A histidine on a helix gives this site its most distinctive feature: an aromatic ring that can stack against flat side chains and also hydrogen-bond, set among small alanines on one side and charged residues on the other. It belongs to a DUF3781 domain-containing protein from a Hyphomicrobiales bacterium, a family whose name marks it as a domain of unknown function. The binder was a nanobody. Both chains are numbered sequentially from their first residue, so the binder numbers do not follow an antibody scheme.

Target sequence: MDKQYLVIEDTKKLIAANFTNTEMGLVRIAKNLNLQEMDESEIVRHCHKIILSTPISKIKVRGKNYYLYSHEYLAVLTINRSSLGIITAKPYL

Starting binder sequence: EVQLLESGGGLVQPGGSLRLSCAASGRLSSNLKMAWFRQAPGKERELVSEINPFDYANYADSVKGRFTISRDNSKNTLYLQMNSLKPEDTAVYYCNAKSIIPDRGEDYWGQGTLVTVSS

All structures and all binding outcomes here were computed by a model, and nothing was measured.

The histidine is H48. Around it the target offered A16, A17 and N18 at the end of one helix, the loop F19 to T22, the acidic pair E23 and E40, and S41, V44 and R45 on a further helix. In the starting model, the binder's CDR1 residues S30 and N31 hydrogen-bonded to S41. In CDR2, the N52 side chain hydrogen-bonded to the backbone of A16 and A17, F54 lay against F19, V44, R45 and H48, and Y56 covered A16, A17 and H48. In CDR3, I100 paired backbone to backbone with N21, I101 filled a pocket lined by N21, T22, L26 and E40, P102 touched T20, D103 held the backbone of E23, and R104 formed salt bridges with E23 and E40. This design was the first running best.

The first mutation was E50F, at the start of CDR2. Effect on affinity, E50F: predicted detrimental. E50 had only grazed the target's N18, while F50 lay against A17 and N18. Elsewhere, N31 lost its packing on S41 and Y56 its hydrogen bond to H48. Those losses may have outweighed the added aromatic surface. The starting design stayed the running best.

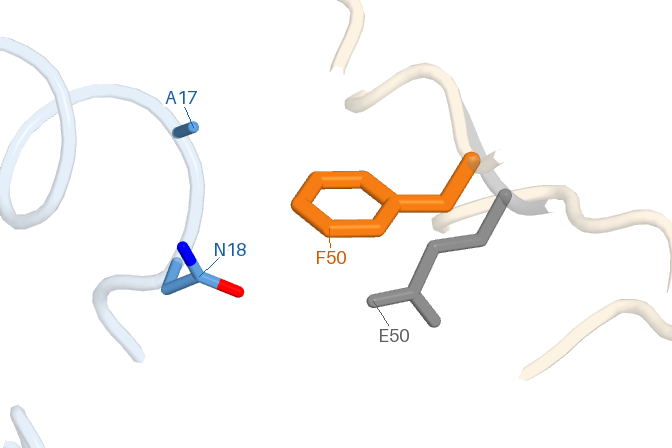
Close-up of E50F, with target residues A17 and N18. These views use one predicted model apiece and draw its polar contacts as dashes; the description keeps to bonds found in a majority of the models.

Next came Y56W, later in CDR2. When Y56W was introduced, the modelled complex with the target was weaker. Y56 had packed on A16, A17 and H48 and hydrogen-bonded to H48. W56 reached K13 and L52 as well as the alanines, but gave up H48. The binder's K33 gained a hydrogen bond to N18, while I101 lost contact with N21 and E40. The larger ring probably gained surface at the expense of its neighbors. The mutation was not kept.

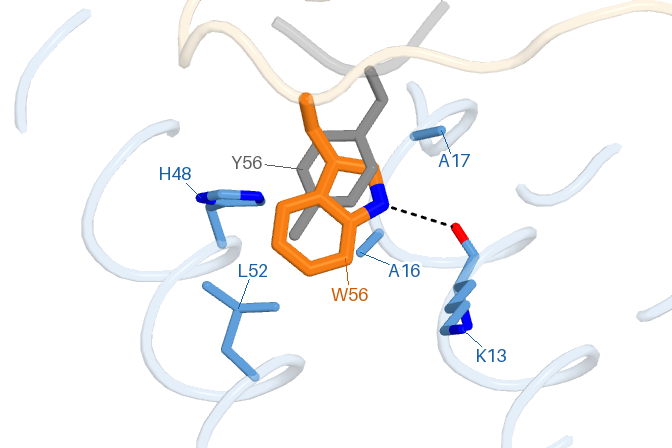
Close-up of Y56W, with target residues K13, A16, A17, H48 and L52.

N31D/N52R changed CDR1 and CDR2 together. The N31D/N52R mutant was predicted to bind the target far less avidly than the running best. N31 had hydrogen-bonded to S41, and N52 to the backbone of A16 and A17. The model could not place the mutant reliably, so its new contacts cannot be read. Both mutations replaced a neutral amide with a charged group, which may suit these polar contacts poorly, but their effects cannot be separated. The starting design remained in place.

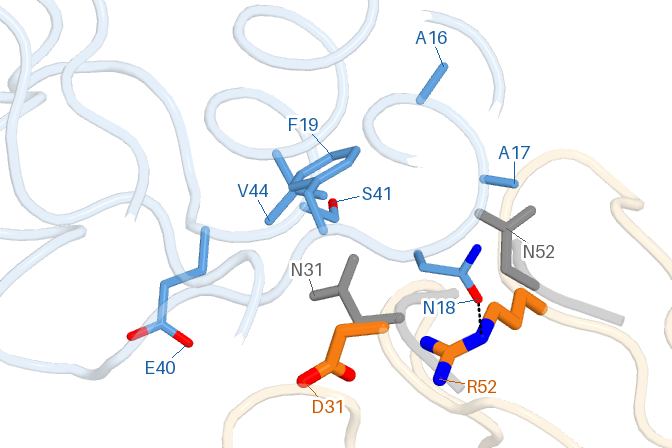
Close-up of N31D/N52R, with target residues A16, A17, N18, F19, E40, S41 and V44.

Y56W was then paired with D103T in CDR3. Effect on affinity, Y56W/D103T: strongly detrimental, by prediction. D103 had packed on T22 and E23 and used its side chain to hold the backbone of E23, despite the like charge of E23 nearby. Y56 had covered A16, A17 and H48. No trustworthy placement came back for this mutant either, so the drop could not be traced to particular contacts. The pair was dropped.

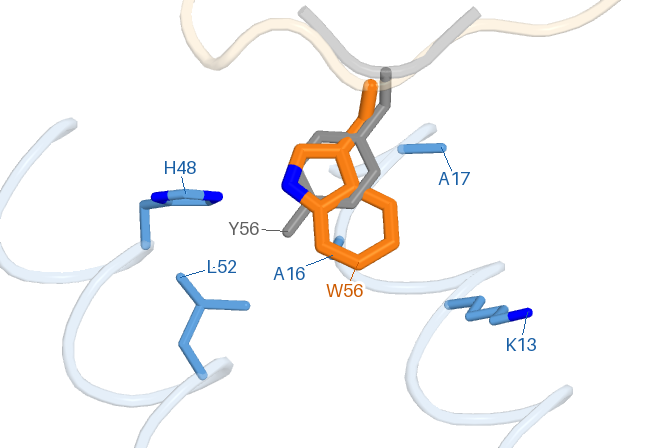
Close-up of Y56W from the Y56W/D103T mutant, with target residues K13, A16, A17, H48 and L52.

E50F returned, this time with R104K in CDR3. When E50F/R104K was introduced, the modelled complex with the target was tighter. F50 packed on A17, and K104 kept the packing on E23 and the salt bridges to E23 and E40 that R104 had made. I100 gained contact with F19, while I101 lost E40. Since E50F alone had been predicted to weaken binding, R104K appears to have helped in its company, perhaps because lysine keeps the positive charge in a slimmer side chain. R104K was not tested alone. The double mutant became the running best, carrying F50 and K104.

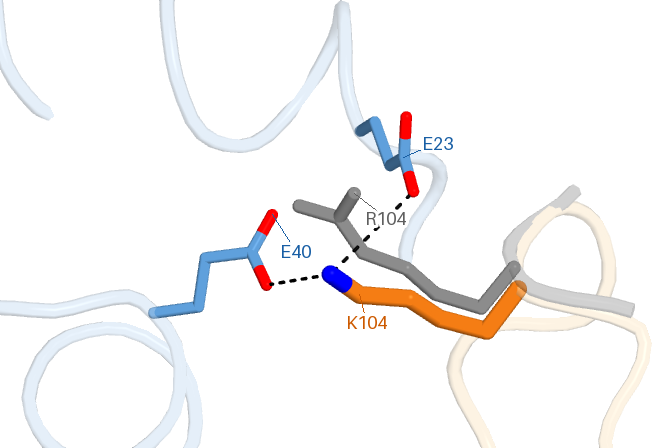
Close-up of R104K from the E50F/R104K mutant, with target residues E23 and E40.

On this new background, Y56W/D103T was tried again. The Y56W/D103T mutant was expected to bind the target far less avidly than the running best. This time the contacts were readable. W56 kept A16, A17 and H48, added K13 and L52, and hydrogen-bonded to H48, a bond Y56 no longer made here. T103 still touched E23 but lost T22 and the hydrogen bond to the E23 backbone. The loss at 103 is the likelier cause, though the pair alone cannot prove it. F50 and K104 carried on without these changes.

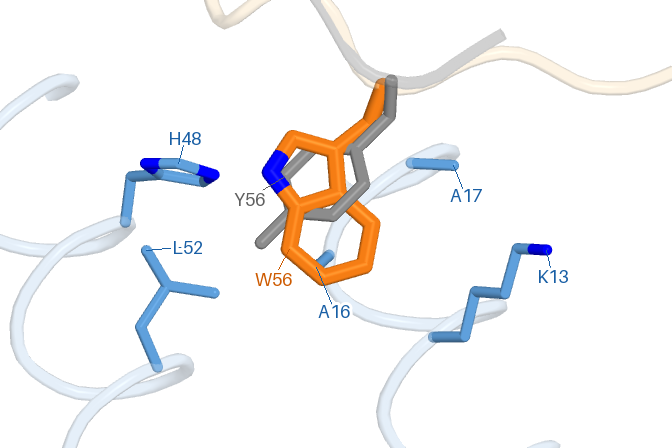
Close-up of Y56W from the Y56W/D103T mutant on the F50/K104 background, with target residues K13, A16, A17, H48 and L52.

Y56R/D103G put a positive charge in CDR2 and removed a side chain from CDR3. Effect on affinity, Y56R/D103G: predicted to be strongly detrimental. Y56 had been lying on A16, A17 and H48, and D103 had been holding E23. The mutant had no dependable pose. Glycine has no side chain with which to replace the D103 hydrogen bond, which may account for part of the loss, but the share due to R56 is unknown. The running best was unchanged.

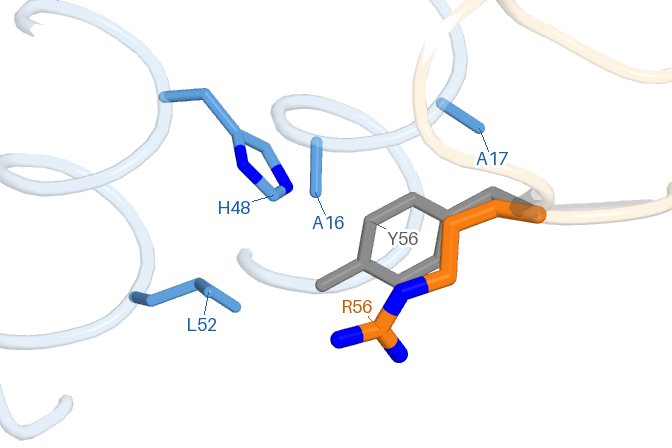
Close-up of Y56R, laid onto the earlier design's pose, with target residues A16, A17, H48 and L52.

F50E/D103S restored the original glutamate at 50 and shortened the side chain at 103. When F50E/D103S was introduced, the modelled complex with the target was far weaker. E50 merely brushed N18, where F50 had packed on A17. S103 kept only a marginal contact with E23, losing T22 and the backbone hydrogen bond. I100 also lost F19, and P102 lost T20. Serine is probably too short to do the work of D103, although the two mutations were not separated. Neither was kept.

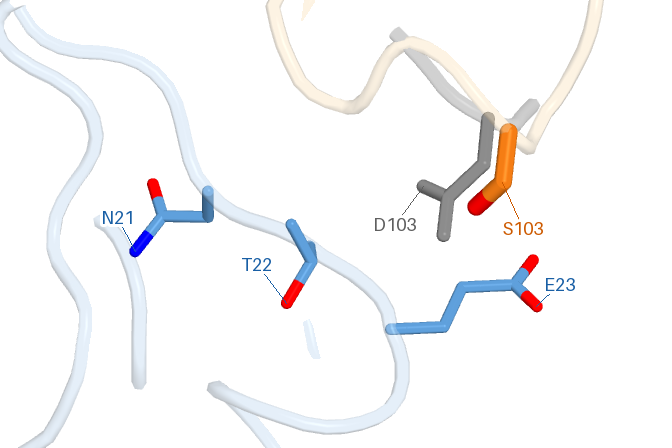
Close-up of D103S from the F50E/D103S mutant, with target residues N21, T22 and E23.

Y56E/I101S made two contact positions more polar. The Y56E/I101S mutant was predicted to bind the target far less avidly than the running best. Y56 had covered A16, A17 and H48, while I101 sat among N21, T22, L26 and V44. The mutant's pose was too uncertain to interpret. A small polar serine would be expected to fill that partly greasy pocket poorly, but E56 may have contributed as much. The running best stood.

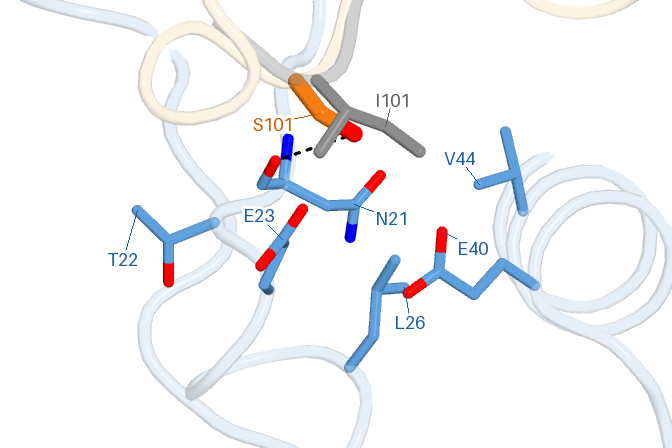
Close-up of I101S from the Y56E/I101S mutant, with target residues N21, T22, E23, L26, E40 and V44.

N31W/I100Q altered CDR1 and CDR3. Effect on affinity, N31W/I100Q: strongly detrimental in the model. N31 had hydrogen-bonded to and packed on S41; I100 had packed on F19 and paired through its backbone with N21. Again the model settled on no reliable arrangement. Tryptophan is far bulkier than asparagine and glutamine more polar than isoleucine, so either change could have disturbed the fit. Both were set aside.

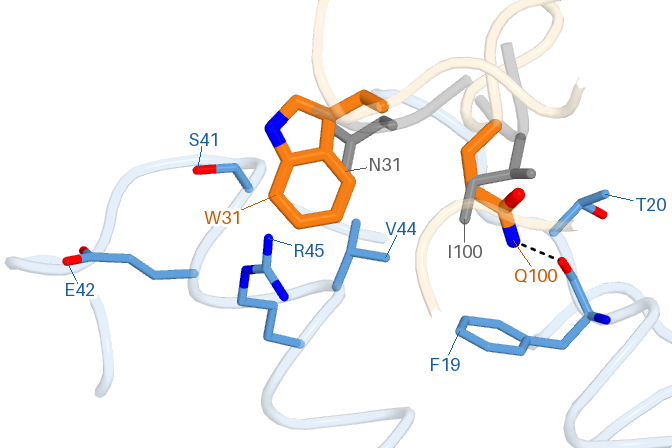
Close-up of N31W/I100Q, with target residues F19, T20, S41, E42, V44 and R45.

Y56W was now tested alone on the F50/K104 background. When Y56W was introduced, the modelled complex with the target was weaker. W56 kept every contact of Y56, added K13 and L52, and hydrogen-bonded to H48. By contacts alone it looked like a gain, so they do not explain the result. The drop was nevertheless smaller than the one predicted for Y56W/D103T. Y56 was retained.

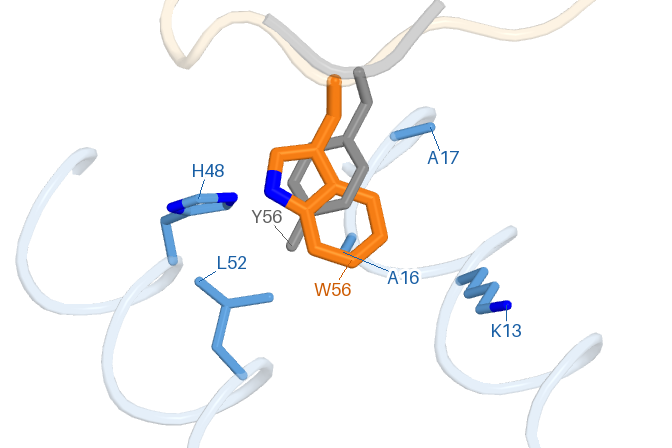
Close-up of Y56W alone on the F50/K104 background, with target residues K13, A16, A17, H48 and L52.

D103T was also tested alone. The D103T mutant was expected to bind the target far less avidly than the running best. T103 kept the side-chain hydrogen bond to the E23 backbone and the packing on E23, losing only T22. Losing the negative charge so close to E23 might have been expected to help, yet the prediction went the other way. The modest contact loss hardly accounts for so large a drop. D103 stayed.

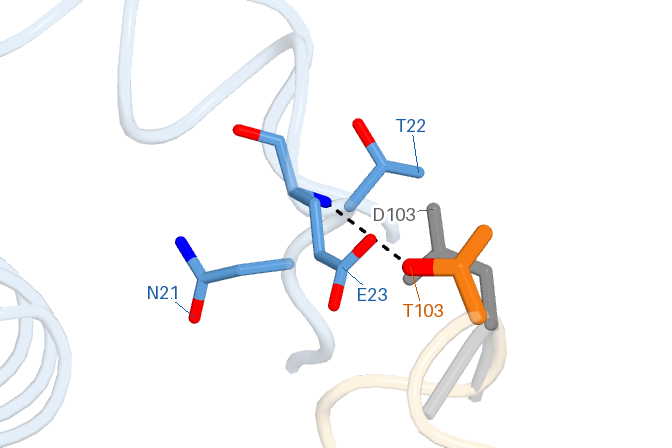
Close-up of D103T alone, with target residues N21, T22 and E23.

N52S/D103Y shortened one polar side chain and replaced another with a large aromatic. Effect on affinity, N52S/D103Y: strongly detrimental, as predicted. N52 had held the backbone of A16 and A17, and D103 that of E23. The mutant's placement could not be trusted. Serine is shorter than asparagine and tyrosine much bulkier than aspartate, so both anchors may have been disturbed, in unknown proportion. The running best did not change.

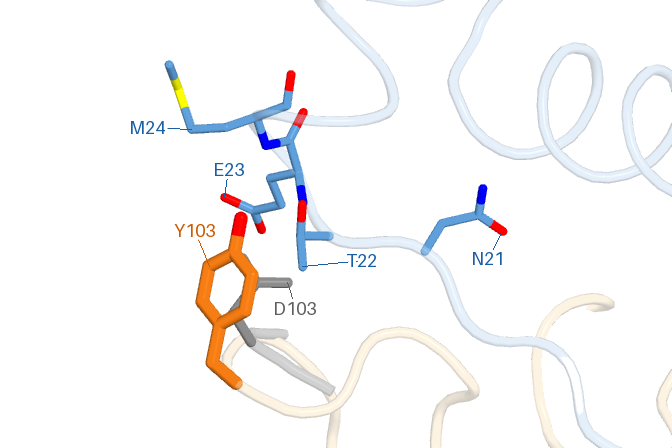
Close-up of D103Y, laid onto the earlier design's pose, with target residues N21, T22, E23 and M24.

N31V tested CDR1 by itself. When N31V was introduced, the modelled complex with the target was far weaker. V31 packed on S41 and V44, and I100 also gained V44, but the hydrogen bond from N31 to S41 was gone. The extra greasy contact apparently did not repay the loss of that polar link. N31 was kept.

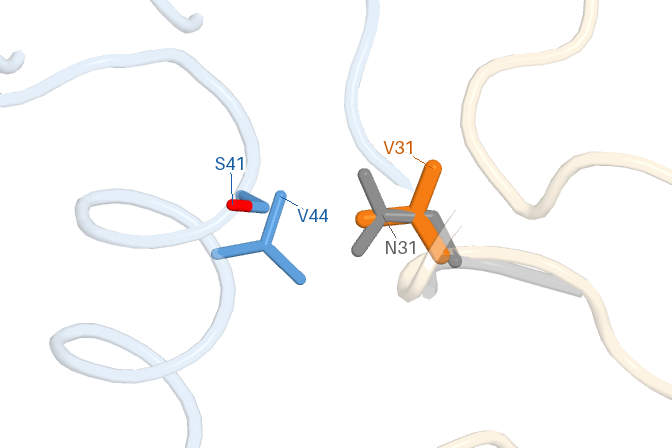
Close-up of N31V, with target residues S41 and V44.

D55G changed a CDR2 residue with no steady target contact. The D55G mutant was predicted to bind the target less avidly than the running best. G55 made no steady contact either, so the interface offers no explanation for the loss. D55 remained.

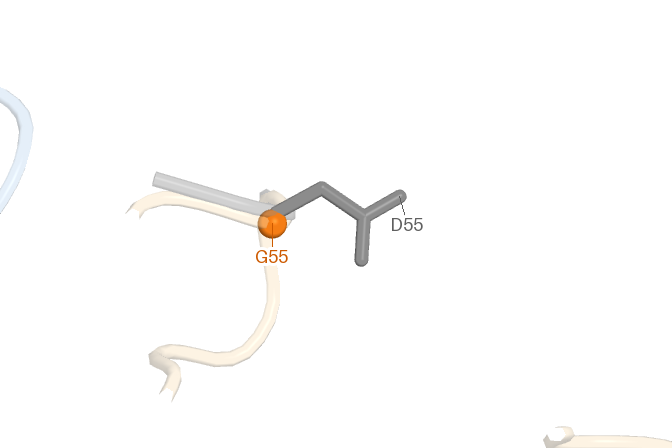
Close-up of D55G, with no target residue close enough to be drawn.

Y56W came back with P102I in CDR3. Effect on affinity, Y56W/P102I: beneficial, by prediction. W56 packed on K13, A16, A17 and L52 and hydrogen-bonded to H48. I102 kept T20, added T22, and formed a backbone-to-backbone hydrogen bond with N21; I101 regained E40. Y56W alone had been predicted to weaken this background, so P102I seems to have supplied the benefit alongside W56, perhaps through its larger greasy surface. P102I alone was not tried. Both mutations joined F50 and K104 in the running best.

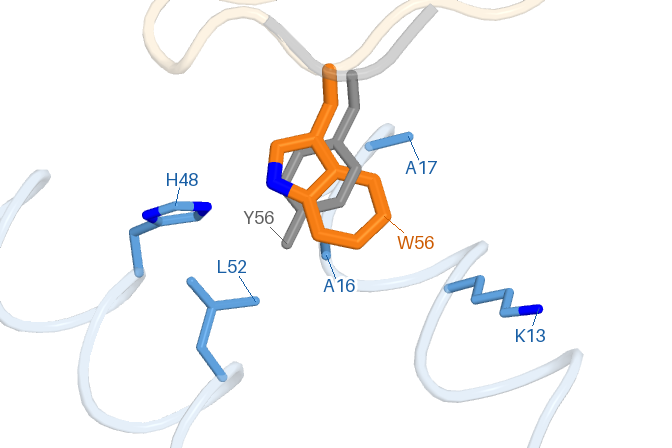
Close-up of Y56W from the Y56W/P102I mutant, with target residues K13, A16, A17, H48 and L52.

F50L asked whether a smaller greasy side chain would serve at 50. When F50L was introduced, the modelled complex with the target was weaker. L50 still packed on A17, but N52 lost its hydrogen bond to the A17 backbone and W56 its bond to H48. Leucine lacks the aromatic ring of phenylalanine and may support these neighbors less well. F50 was retained.

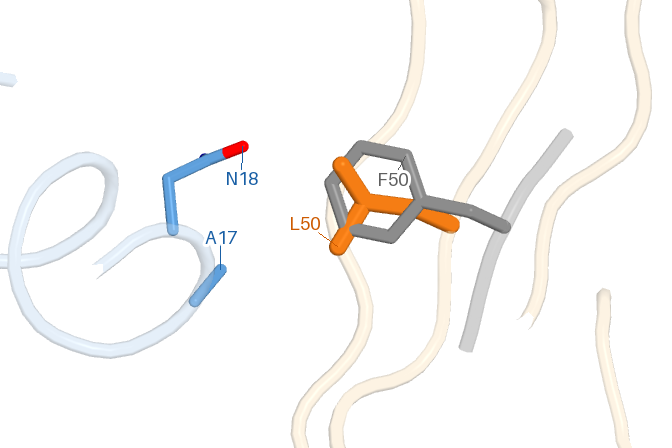
Close-up of F50L, with target residues A17 and N18.

S30R/D103Q changed CDR1 and CDR3. The S30R/D103Q mutant was expected to bind the target about as avidly as the running best. S30 had hydrogen-bonded to S41; R30 instead packed on R45 and hydrogen-bonded to it through its own backbone, with two like charges close together. N31 gained a hydrogen bond to R45. Q103 kept the T22 and E23 packing and the hydrogen bond to the E23 backbone, without the negative charge. Gains and costs may have balanced, but the pair cannot show how. With no clear advantage, it was not carried forward.

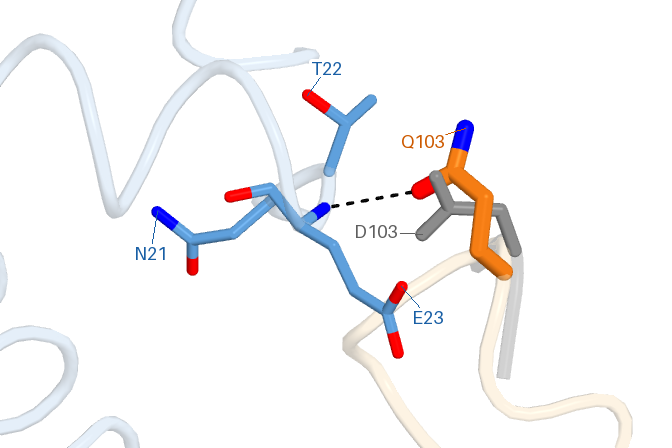
Close-up of D103Q from the S30R/D103Q mutant, with target residues N21, T22 and E23.

A57T altered a CDR2 residue just after W56. Effect on affinity, A57T: predicted beneficial. Neither A57 nor T57 made a steady contact with the target, so the contacts do not explain the gain. T57 was added to the running best.

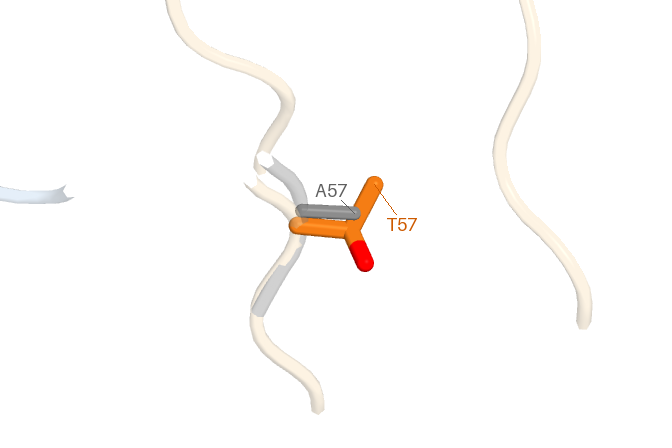
Close-up of A57T, with no target residue close enough to be drawn.

That mutant was the overall best, with E50F, Y56W, A57T, P102I and R104K relative to the start. Its predicted affinity was far better than that of the starting design, and its modelled interface was confident.

Final binder sequence: EVQLLESGGGLVQPGGSLRLSCAASGRLSSNLKMAWFRQAPGKERELVSFINPFDWTNYADSVKGRFTISRDNSKNTLYLQMNSLKPEDTAVYYCNAKSIIIDKGEDYWGQGTLVTVSS

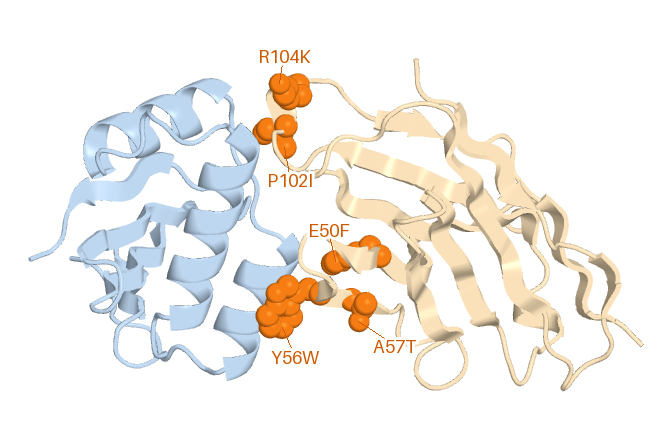
The whole final complex, with the target in pale blue, the binder in pale orange and the side chains changed from the start as orange spheres.

For this target, the predictions favor a binder that combines polar anchors with greasy packing. N31 should stay a neutral, hydrogen-bonding residue facing S41: valine alone was predicted to be costly, and aspartate and tryptophan fared badly in pairs. N52 likewise suits the exposed backbone of A16 and A17, though its replacements were tested only in company. D103 is the clearest position to protect. Threonine alone brought a large predicted loss, and glycine, serine and tyrosine appeared only in pairs that fell just as hard. Glutamine was tolerated alongside S30R, so a side chain that keeps both T22 and the E23 backbone may be an alternative.

Against A17, phenylalanine at 50 was favored over leucine, but its value depended on context: it was predicted to hurt alone and to help with K104. Position 56 wants an aromatic side chain over A16, A17 and H48. Tryptophan paid off only in the company of I102; arginine and glutamate there belonged to poor pairs. Isoleucines at 100, 101 and 102 suit the stretch from F19 to T22 and the neighboring L26 and V44, while a positive charge at 104 answers E23 and E40. The predictions advise against trading polar anchors for greasy bulk, or greasy contacts for polar groups. They also caution against ignoring residues outside the contact surface: D55 and T57 both mattered in the model, for reasons the contacts do not reveal.